# A minibinder against a MaoC-like domain, swap by swap

The surface this binder covers belongs to a bacterial MaoC-like domain-containing protein. It combines an exposed strand, short helices bearing aromatic and other nonpolar side chains, and loops that include an acidic patch. The binder, 77 residues long, meets it with its second helix and the loop that follows.

Target sequence: MTSGRTFTEADIVNFAGLCGDYDPLYVDAEFAKQTVFGERIAPPMLVFTAGFGLWTRDGDLLRAKSPGAATEAGHLNDGSLFLAPVKIGDTIRCLFKVAEFRVSKSKPDRGVLTFAFQMLNQRDEVVQEGQTLMMRGAKT

Starting binder: PTAAERYERLYERYRAELERRYAEVIASGGPDADRLGIALLLQIQALRQLYMFVMKNFADDPDVLPGFDLRFVRQLN

Backbone model:
């Protein structure tokens, strides 16, 4: 499990400026009050991206012990399911685990490593879950 | 139609499917309707963000337009 990241108003505003997504759910507090969310939320893609930041910073031991760590060849794919809102002041932590390593039958010197992840808030509610796929070397 | 027009239609199709499922979940009034409804609204927001990013950066290059995958939406139970 990673350390926590608290989401601030600055994070949301800076992400909106970076990507150009000024949806009123993110930047208009009066609009957000009238939605089912009741207040501004962090953009789901900001939360997803921040999860990678936490994994990169705090996930080094899991990555180092995972299959093919010394021969990582690249990042392949990501998927996420967005389950609950993240609001200003919420703190997110990530759980990562090795879910699967599938060695290529035709090229046994490489394979695809799947990390499963969950992102949890300060109340232990899962706000996102999904997976990330990496190309790794395999010793055969 | 252009690659950008085809991608826009694909986005609209997936957004409409998510909105349809949202309406069904809310109308059901089941014990999970609020939780599932919130999750579906978040999927719609994420889809819109991805669509905006793609259209702003890659609309003129059909070889790099990503597909959409709703398999995770089917896991909302």
């Amino acid at each position: 499990m990673t350390s926590g990241r608290t989401f601030t108003e600055a994070d949301i505003v800076n992400f909106a400026g970076l990507c150009g997504d000024y949806d009123p759910l993110y930047v208009d507090a009066e609009f957000a009050k009238q939605t089912v969310f009741g207040e501004r939320i962090a953009p789901p893609m900001l939360v997803f991206t921040a999860g990678f930041g936490l994994w990169t910073r705090d996930g080094d031991l899991l990555r180092a012990k995972s299959p093919g760590a010394a021969t990582e060849a690249g990042h392949l794919n990501d998927g996420s399911l967005f389950l609950a809102p993240v609001k200003i002041g919420d703190t997110i932590r990530c759980l990562f685990k090795v879910a699967e390593f599938r060695v290529s039958k035709s090229k046994p010197d490489r394979g695809v490593l799947t990390f499963a992840f969950q992102m949890l808030n300060q109340r232990d509610e899962v706000v996102q879950e999904g997976q990330t796929l990496m190309m790794r070397g395999a010793k055969t | 139609p252009t690659a950008a027009e085809r991608y826009e239609r694909l986005y609209e199709r997936y957004r409409a499917e998510l909105e349809r499922r949202y309406a069904e979940v809310i109308a059901s009034g089941g014990p999970d309707a609020d939780r599932l409804g919130i999750a579906l609204l978040l999927q719609i927001q994420a889809l819109r963000q991805l669509y905006m990013f793609v259209m702003k950066n890659f609309a003129d290059d059909p070889d790099v337009l990503p597909g959409f995958d709703l398999r995770f939406v089917r896991q909302l139970n």

Every structure and binding effect here is predicted by computer, not measured. Each mutant is built on the running best and compared with it.

## The second helix and the trailing loop

Would we regret ordering L41I+A46V? Probably, since predicted binding gets worse. Binder Ile41 touches target Phe37, as the leucine does. Binder Ala46 rests against target Phe82, and valine reaches Pro44 and Met45 as well, but nearby the binder's Gln49 loses its hydrogen bond to the target's Met45 backbone. Crowding by the branched valine is plausible, though neither swap is tested alone.

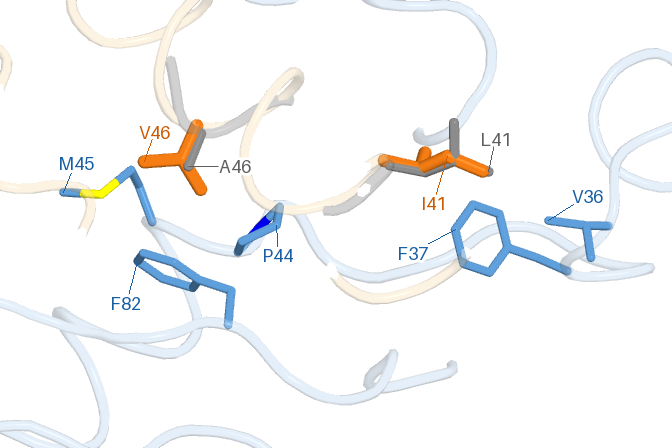
A46V and L41I near target Phe37, Pro44, Met45 and Phe82, with old side chains in gray, new ones in orange and target residues in blue. Dashes in these pictures mark polar contacts in a single prediction; the discussion ignores those that don't recur across predictions.

Does R74Q help, hurt or do neither? It helps, by the prediction, and becomes the running best. In the binder's loop, Arg74 has no lasting contact with the target. Glutamine lies along target Gly79, Ser80 and Leu81 and forms a backbone-to-backbone hydrogen bond with Ser80, while binder Phe72 gains target Met45 and Phe48. The swap seems to let the loop settle against the target's strand.

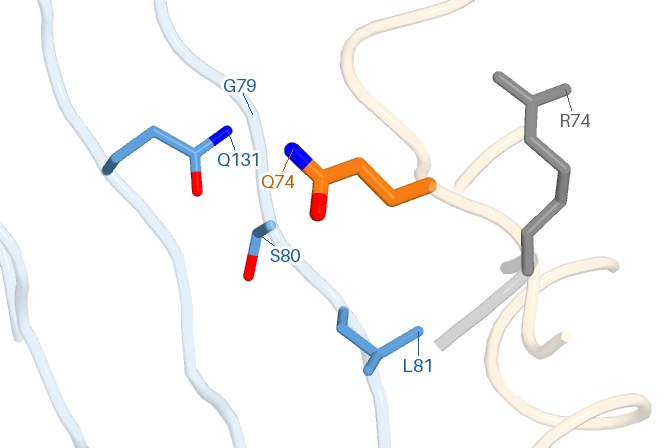
R74Q beside target Gly79, Ser80, Leu81 and Gln131, with the old binder overlaid on the new pose.

What affinity change should we expect from F72S? A large predicted decrease. Binder Phe72 nestles among target Met45, Phe48, Phe82 and strand residues Asp78 to Ser80, sharing a backbone hydrogen bond with Ser80. Small, polar serine only grazes Ser80 and Leu81, and binder Gln74 loses its own backbone bond too. The ring probably anchors the loop around it.

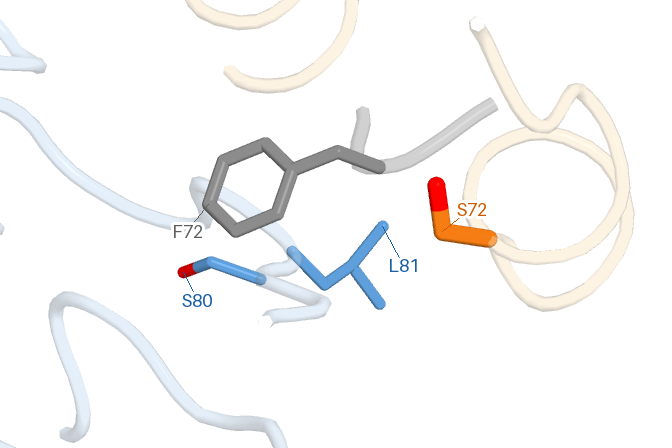
F72S near target Ser80 and Leu81, with the old binder overlaid on the new pose.

Can Q49F+F72L out-bind the running best? No, it falls short in the model. Binder Gln49 hydrogen-bonds to target Asp21, Tyr26 and the Met45 backbone. Phenylalanine touches target Phe15, Cys19, Asp21 and Met45 but cannot make those bonds. In the binder's loop, Leu72 reaches only target Ser80 and Leu81, and the backbone bonds to Ser80 disappear. Either swap could account for the loss.

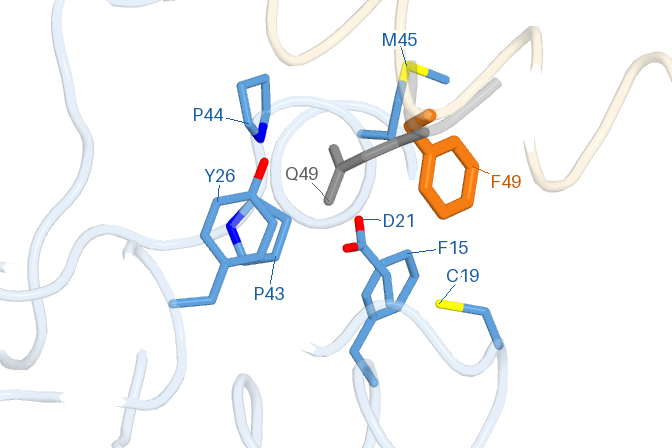
Q49F among target Phe15, Cys19, Asp21, Tyr26 and Met45.

What would you expect from Q49N? Stronger binding is predicted, and this mutant becomes the running best. Asparagine is one carbon shorter than glutamine, yet keeps the hydrogen bonds to target Asp21, Tyr26 and the Met45 backbone. It also touches target Phe15, and binder Phe53 gains target Leu18. With the polar partners unchanged, the benefit probably comes from a snugger fit.

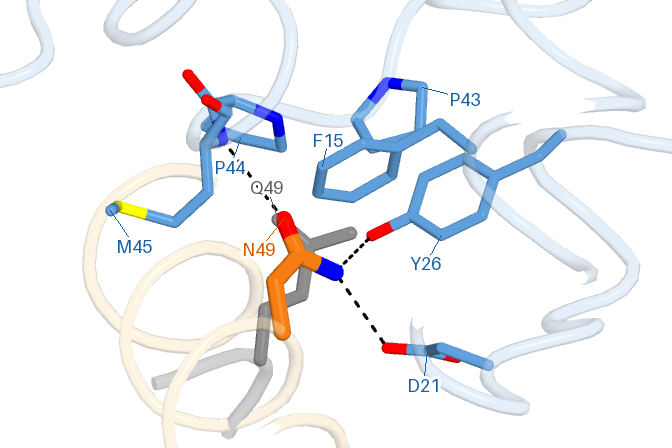
Q49N among target Phe15, Asp21, Tyr26 and Met45.

## Along the face of the second helix

Is L42E an order we would regret? Very likely: predicted binding gets far worse. Binder Leu42 sits in a nonpolar hollow formed by target Phe37, Pro44, Phe82, Ala84 and Pro85. With glutamate, the model finds no reliable placement for the binder, so there are no new contacts to read. Burying a charge among these residues is presumably too costly.

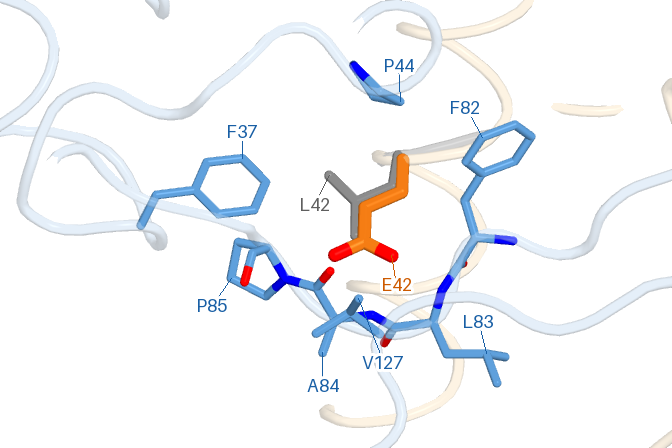
L42E overlaid on the earlier design's pose, near target Phe37, Pro44, Phe82, Ala84 and Pro85.

How would you rate N49Q+F53V? It hurts predicted binding. Back at binder position 49, glutamine still bonds to target Asp21 and the Met45 backbone, but lacks asparagine's bond to Tyr26 and its contact with Phe15. Binder Phe53 covers target Leu18 and Cys19, whereas valine reaches only Cys19. The result agrees with the earlier preference for asparagine, leaving the valine's share unknown.

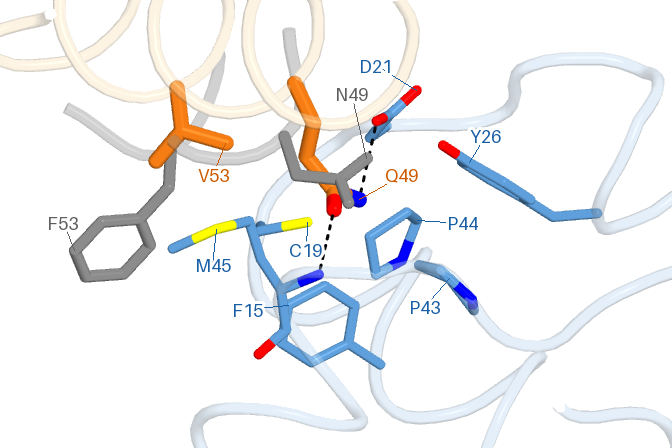
N49Q and F53V near target Phe15, Cys19, Asp21, Tyr26 and Met45.

What is the expected affinity change for R48A+Q75D? None to speak of, so the running best stands. Binder Arg48 forms salt bridges with target Asp21 and Asp23, and alanine merely brushes Asp21. Binder position 75 hardly reaches target Leu81 with either side chain. The contacts do not explain why losing the bridges costs so little; water may compete for these charges, or the swaps may offset each other.

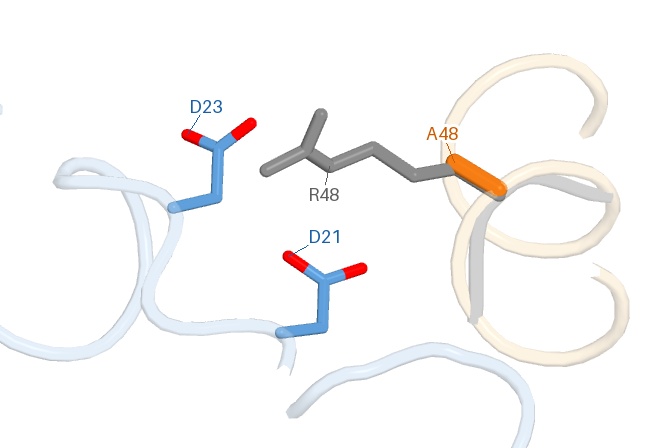
R48A beside target Asp21 and Asp23.

Could A46K beat the running best? No, it is predicted to fall far short. Binder Ala46 is tucked against target Pro44, Met45 and Phe82, and with lysine no dependable complex emerges. A long, charged side chain probably has neither room nor a partner there. The earlier valine mutant also fits a tight space, although it carries a second swap.

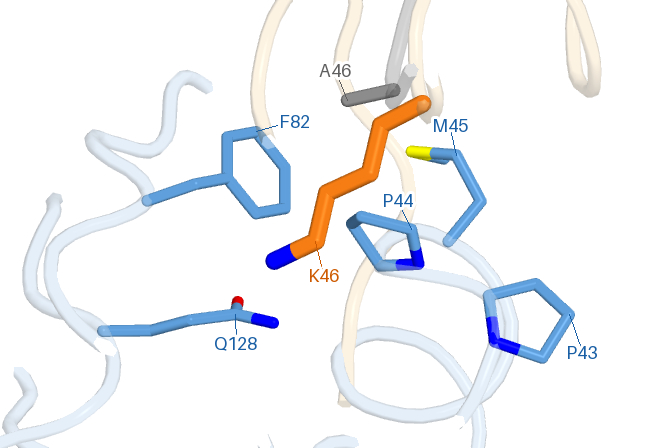
A46K overlaid on the earlier design's pose, near target Pro43, Pro44, Met45 and Phe82.

What should happen if the binder takes N49L? Expect much weaker binding. Leucine resembles asparagine in size and shape, and it touches target Phe15, Cys19, Asp21 and Met45. But the hydrogen bonds to Asp21, Tyr26 and the Met45 backbone all vanish. The comparison suggests that filling this pocket is not enough when its polar groups go unpaired.

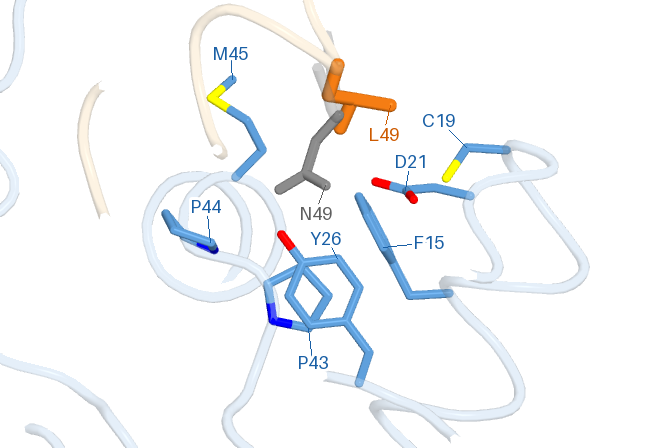
N49L among target Phe15, Cys19, Asp21, Tyr26 and Met45.

## The loop's edge and the target's acidic patch

Would we be sorry to have ordered Q75M? Not really; predicted binding is unchanged, and the running best stays. Glutamine and methionine at this binder loop position both just skim target Leu81. A greasier side chain presumably gains little with so little surface in reach.

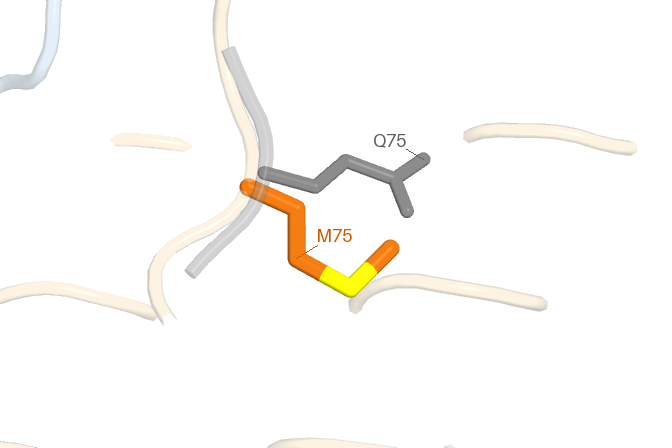
Q75M, with no target residue close enough to be drawn.

Is N49D helpful, harmful or neutral? Harmful, the model says. Aspartate keeps asparagine's shape and its bonds to target Tyr26 and the Met45 backbone. However, the bond to target Asp21 gives way to two negative charges close together, a likely source of the loss. Farther off, binder Phe72 slips away from target Met45 and Phe48.

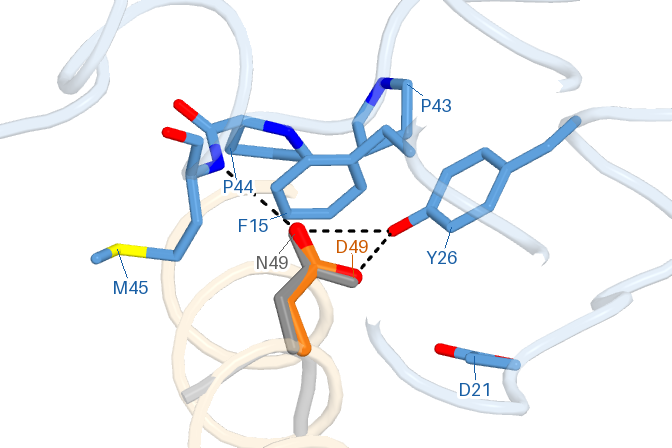
N49D among target Phe15, Asp21, Tyr26 and Met45.

Which way should affinity move with N49Y? Sharply down, in the prediction. Tyrosine touches target Phe15, Cys19 and Met45, but its hydroxyl replaces none of asparagine's hydrogen bonds. Binder Phe53 also loses target Leu18 and Cys19, and new contacts elsewhere evidently do not compensate. The ring appears too bulky to put its polar group where the pocket needs it.

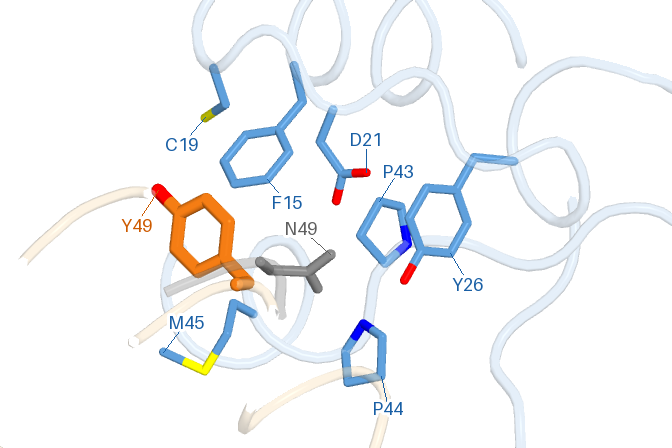
N49Y among target Phe15, Cys19, Asp21, Tyr26 and Met45.

Can F53W out-bind the running best? No, the two tie in the model, and phenylalanine stays. Tryptophan keeps the contact with target Cys19 and gives up Leu18, while binder Lys56 gains a hydrogen bond to that leucine's backbone. This spot seems to accommodate a larger ring without rewarding it.

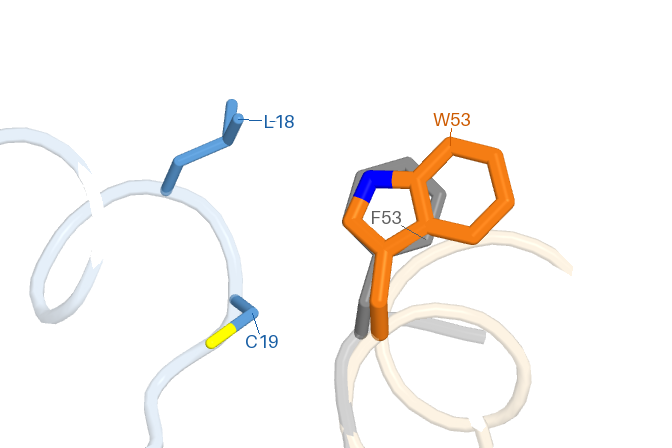
F53W beside target Leu18 and Cys19.

## The two ends of the helix's contact face

What would you expect of L42Y+Q43E? Far weaker predicted binding, with no trustworthy pose. The mutant replaces binder Leu42, in the nonpolar hollow, and binder Gln43, which donates a hydrogen bond to the target's Phe82 backbone. Tyrosine may be too large for the hollow, and charged glutamate cannot donate that bond. The blame cannot be divided between them.

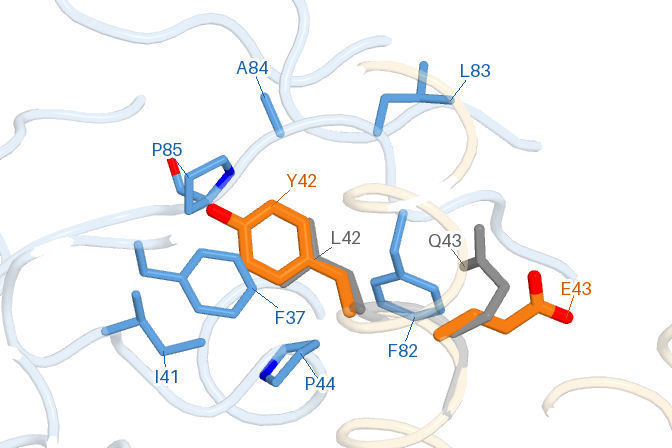
L42Y and Q43E overlaid on the earlier design's pose, near target Phe37, Pro44, Phe82, Ala84 and Pro85.

Is M52F a swap we would regret? Not particularly; computed binding stays about level, and methionine is kept. Binder Met52 leans on target Asp21, and phenylalanine does the same. An acidic loop probably offers an aromatic ring little extra to grip.

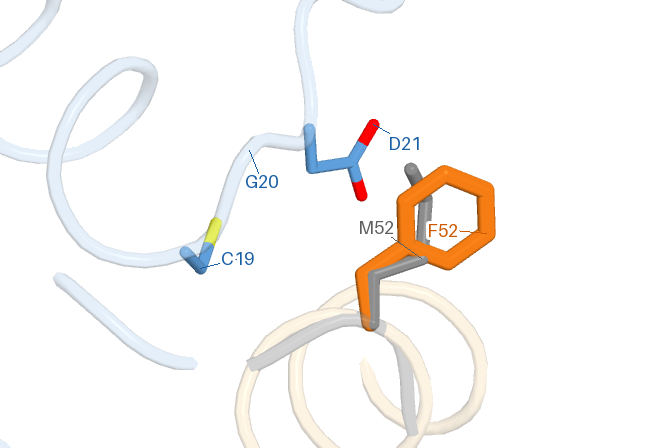
M52F beside target Cys19, Gly20 and Asp21.

How does Q43S+Q45H rate? It helps predicted binding and becomes the running best. Binder Ser43 gives up glutamine's bond to the target's Phe82 backbone, but binder Gln75 now bonds to that backbone and rests on target Leu81. At binder position 45, histidine trades glutamine's bond to target Asp23 for close contact with Asp23 and Tyr26, keeping the Tyr26 bond and the contacts with Leu25 and Pro44. The serine may make room for the loop and the ring may fit better, but the credit belongs to the pair.

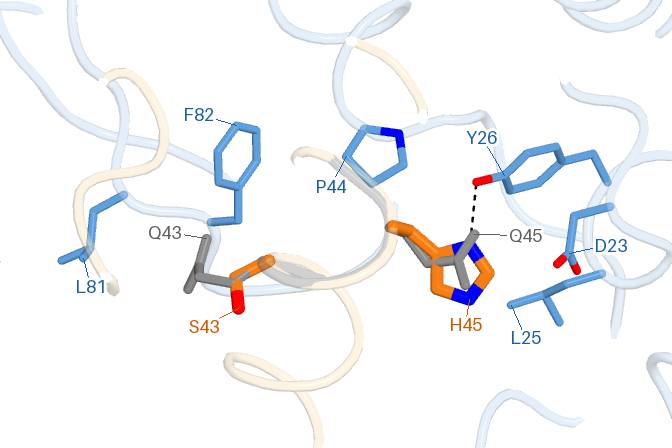
Q45H and Q43S near target Asp23, Leu25, Tyr26, Pro44, Leu81 and Phe82.

What affinity change is expected for K56N+Q75V? Essentially none, so neither swap is kept. Binder Lys56 bonds to the backbone of target Gly17, and asparagine bonds to that of Cys19 instead. Binder Val75 loses the newly formed bond to target Phe82, while binder Leu76 picks up target Leu83. These peripheral contacts appear replaceable.

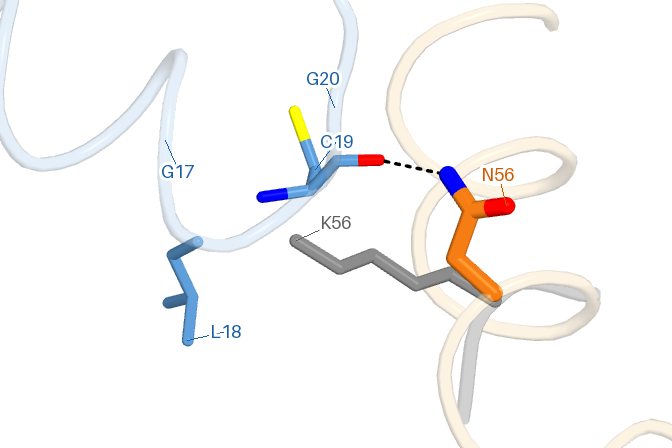
K56N beside target Gly17, Leu18, Cys19 and Gly20.

Can N49R do better than the running best? No, it is predicted to bind far worse. With target Asp21 nearby, a positive charge might look attractive, yet the model cannot place this mutant with any certainty. Arginine is probably too long for the pocket where asparagine reaches Asp21, Tyr26 and the Met45 backbone together.

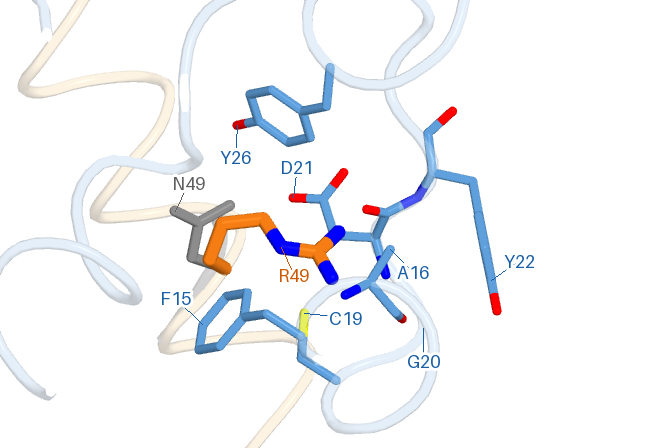
N49R overlaid on the earlier design's pose, near target Phe15, Cys19, Asp21 and Tyr26.

## What this surface asks of a binder

The best design overall carries R74Q+Q49N+Q43S+Q45H. It is predicted to bind far better than the starting design, and its interface is modelled with confidence.

Final binder: PTAAERYERLYERYRAELERRYAEVIASGGPDADRLGIALLLSIHALRNLYMFVMKNFADDPDVLPGFDLRFVQQLN

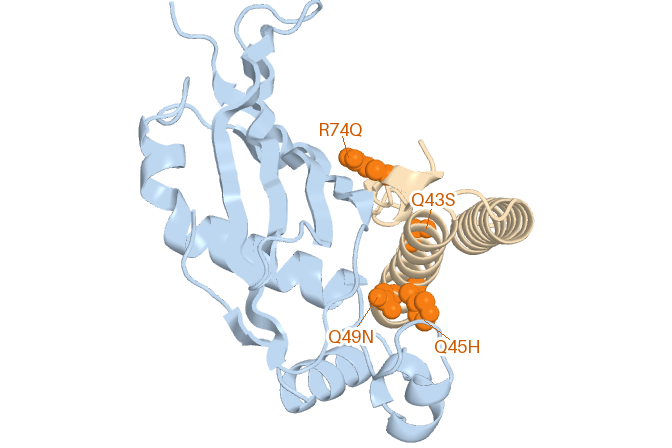
The whole final complex, with the target in pale blue, the binder in pale orange and side chains that differ from the start as orange spheres.

The predictions favor a short, neutral amide at binder position 49, where asparagine pairs with target Asp21, Tyr26 and the Met45 backbone. On the same helix they favor leucine at 42 in the nonpolar hollow, a small alanine at 46, and Ser43 together with His45. In the binder's loop they favor Phe72 against target Met45 and Phe48, with Gln74 lying along the strand and both bonding to the Ser80 backbone. Binder positions 48, 52, 53, 56 and 75 look more forgiving, though only a few side chains are sampled, often in pairs.

What the predictions disfavor is charge at binder positions 42 and 46, a small polar residue at 72, and anything greasy, bulky or charged at 49.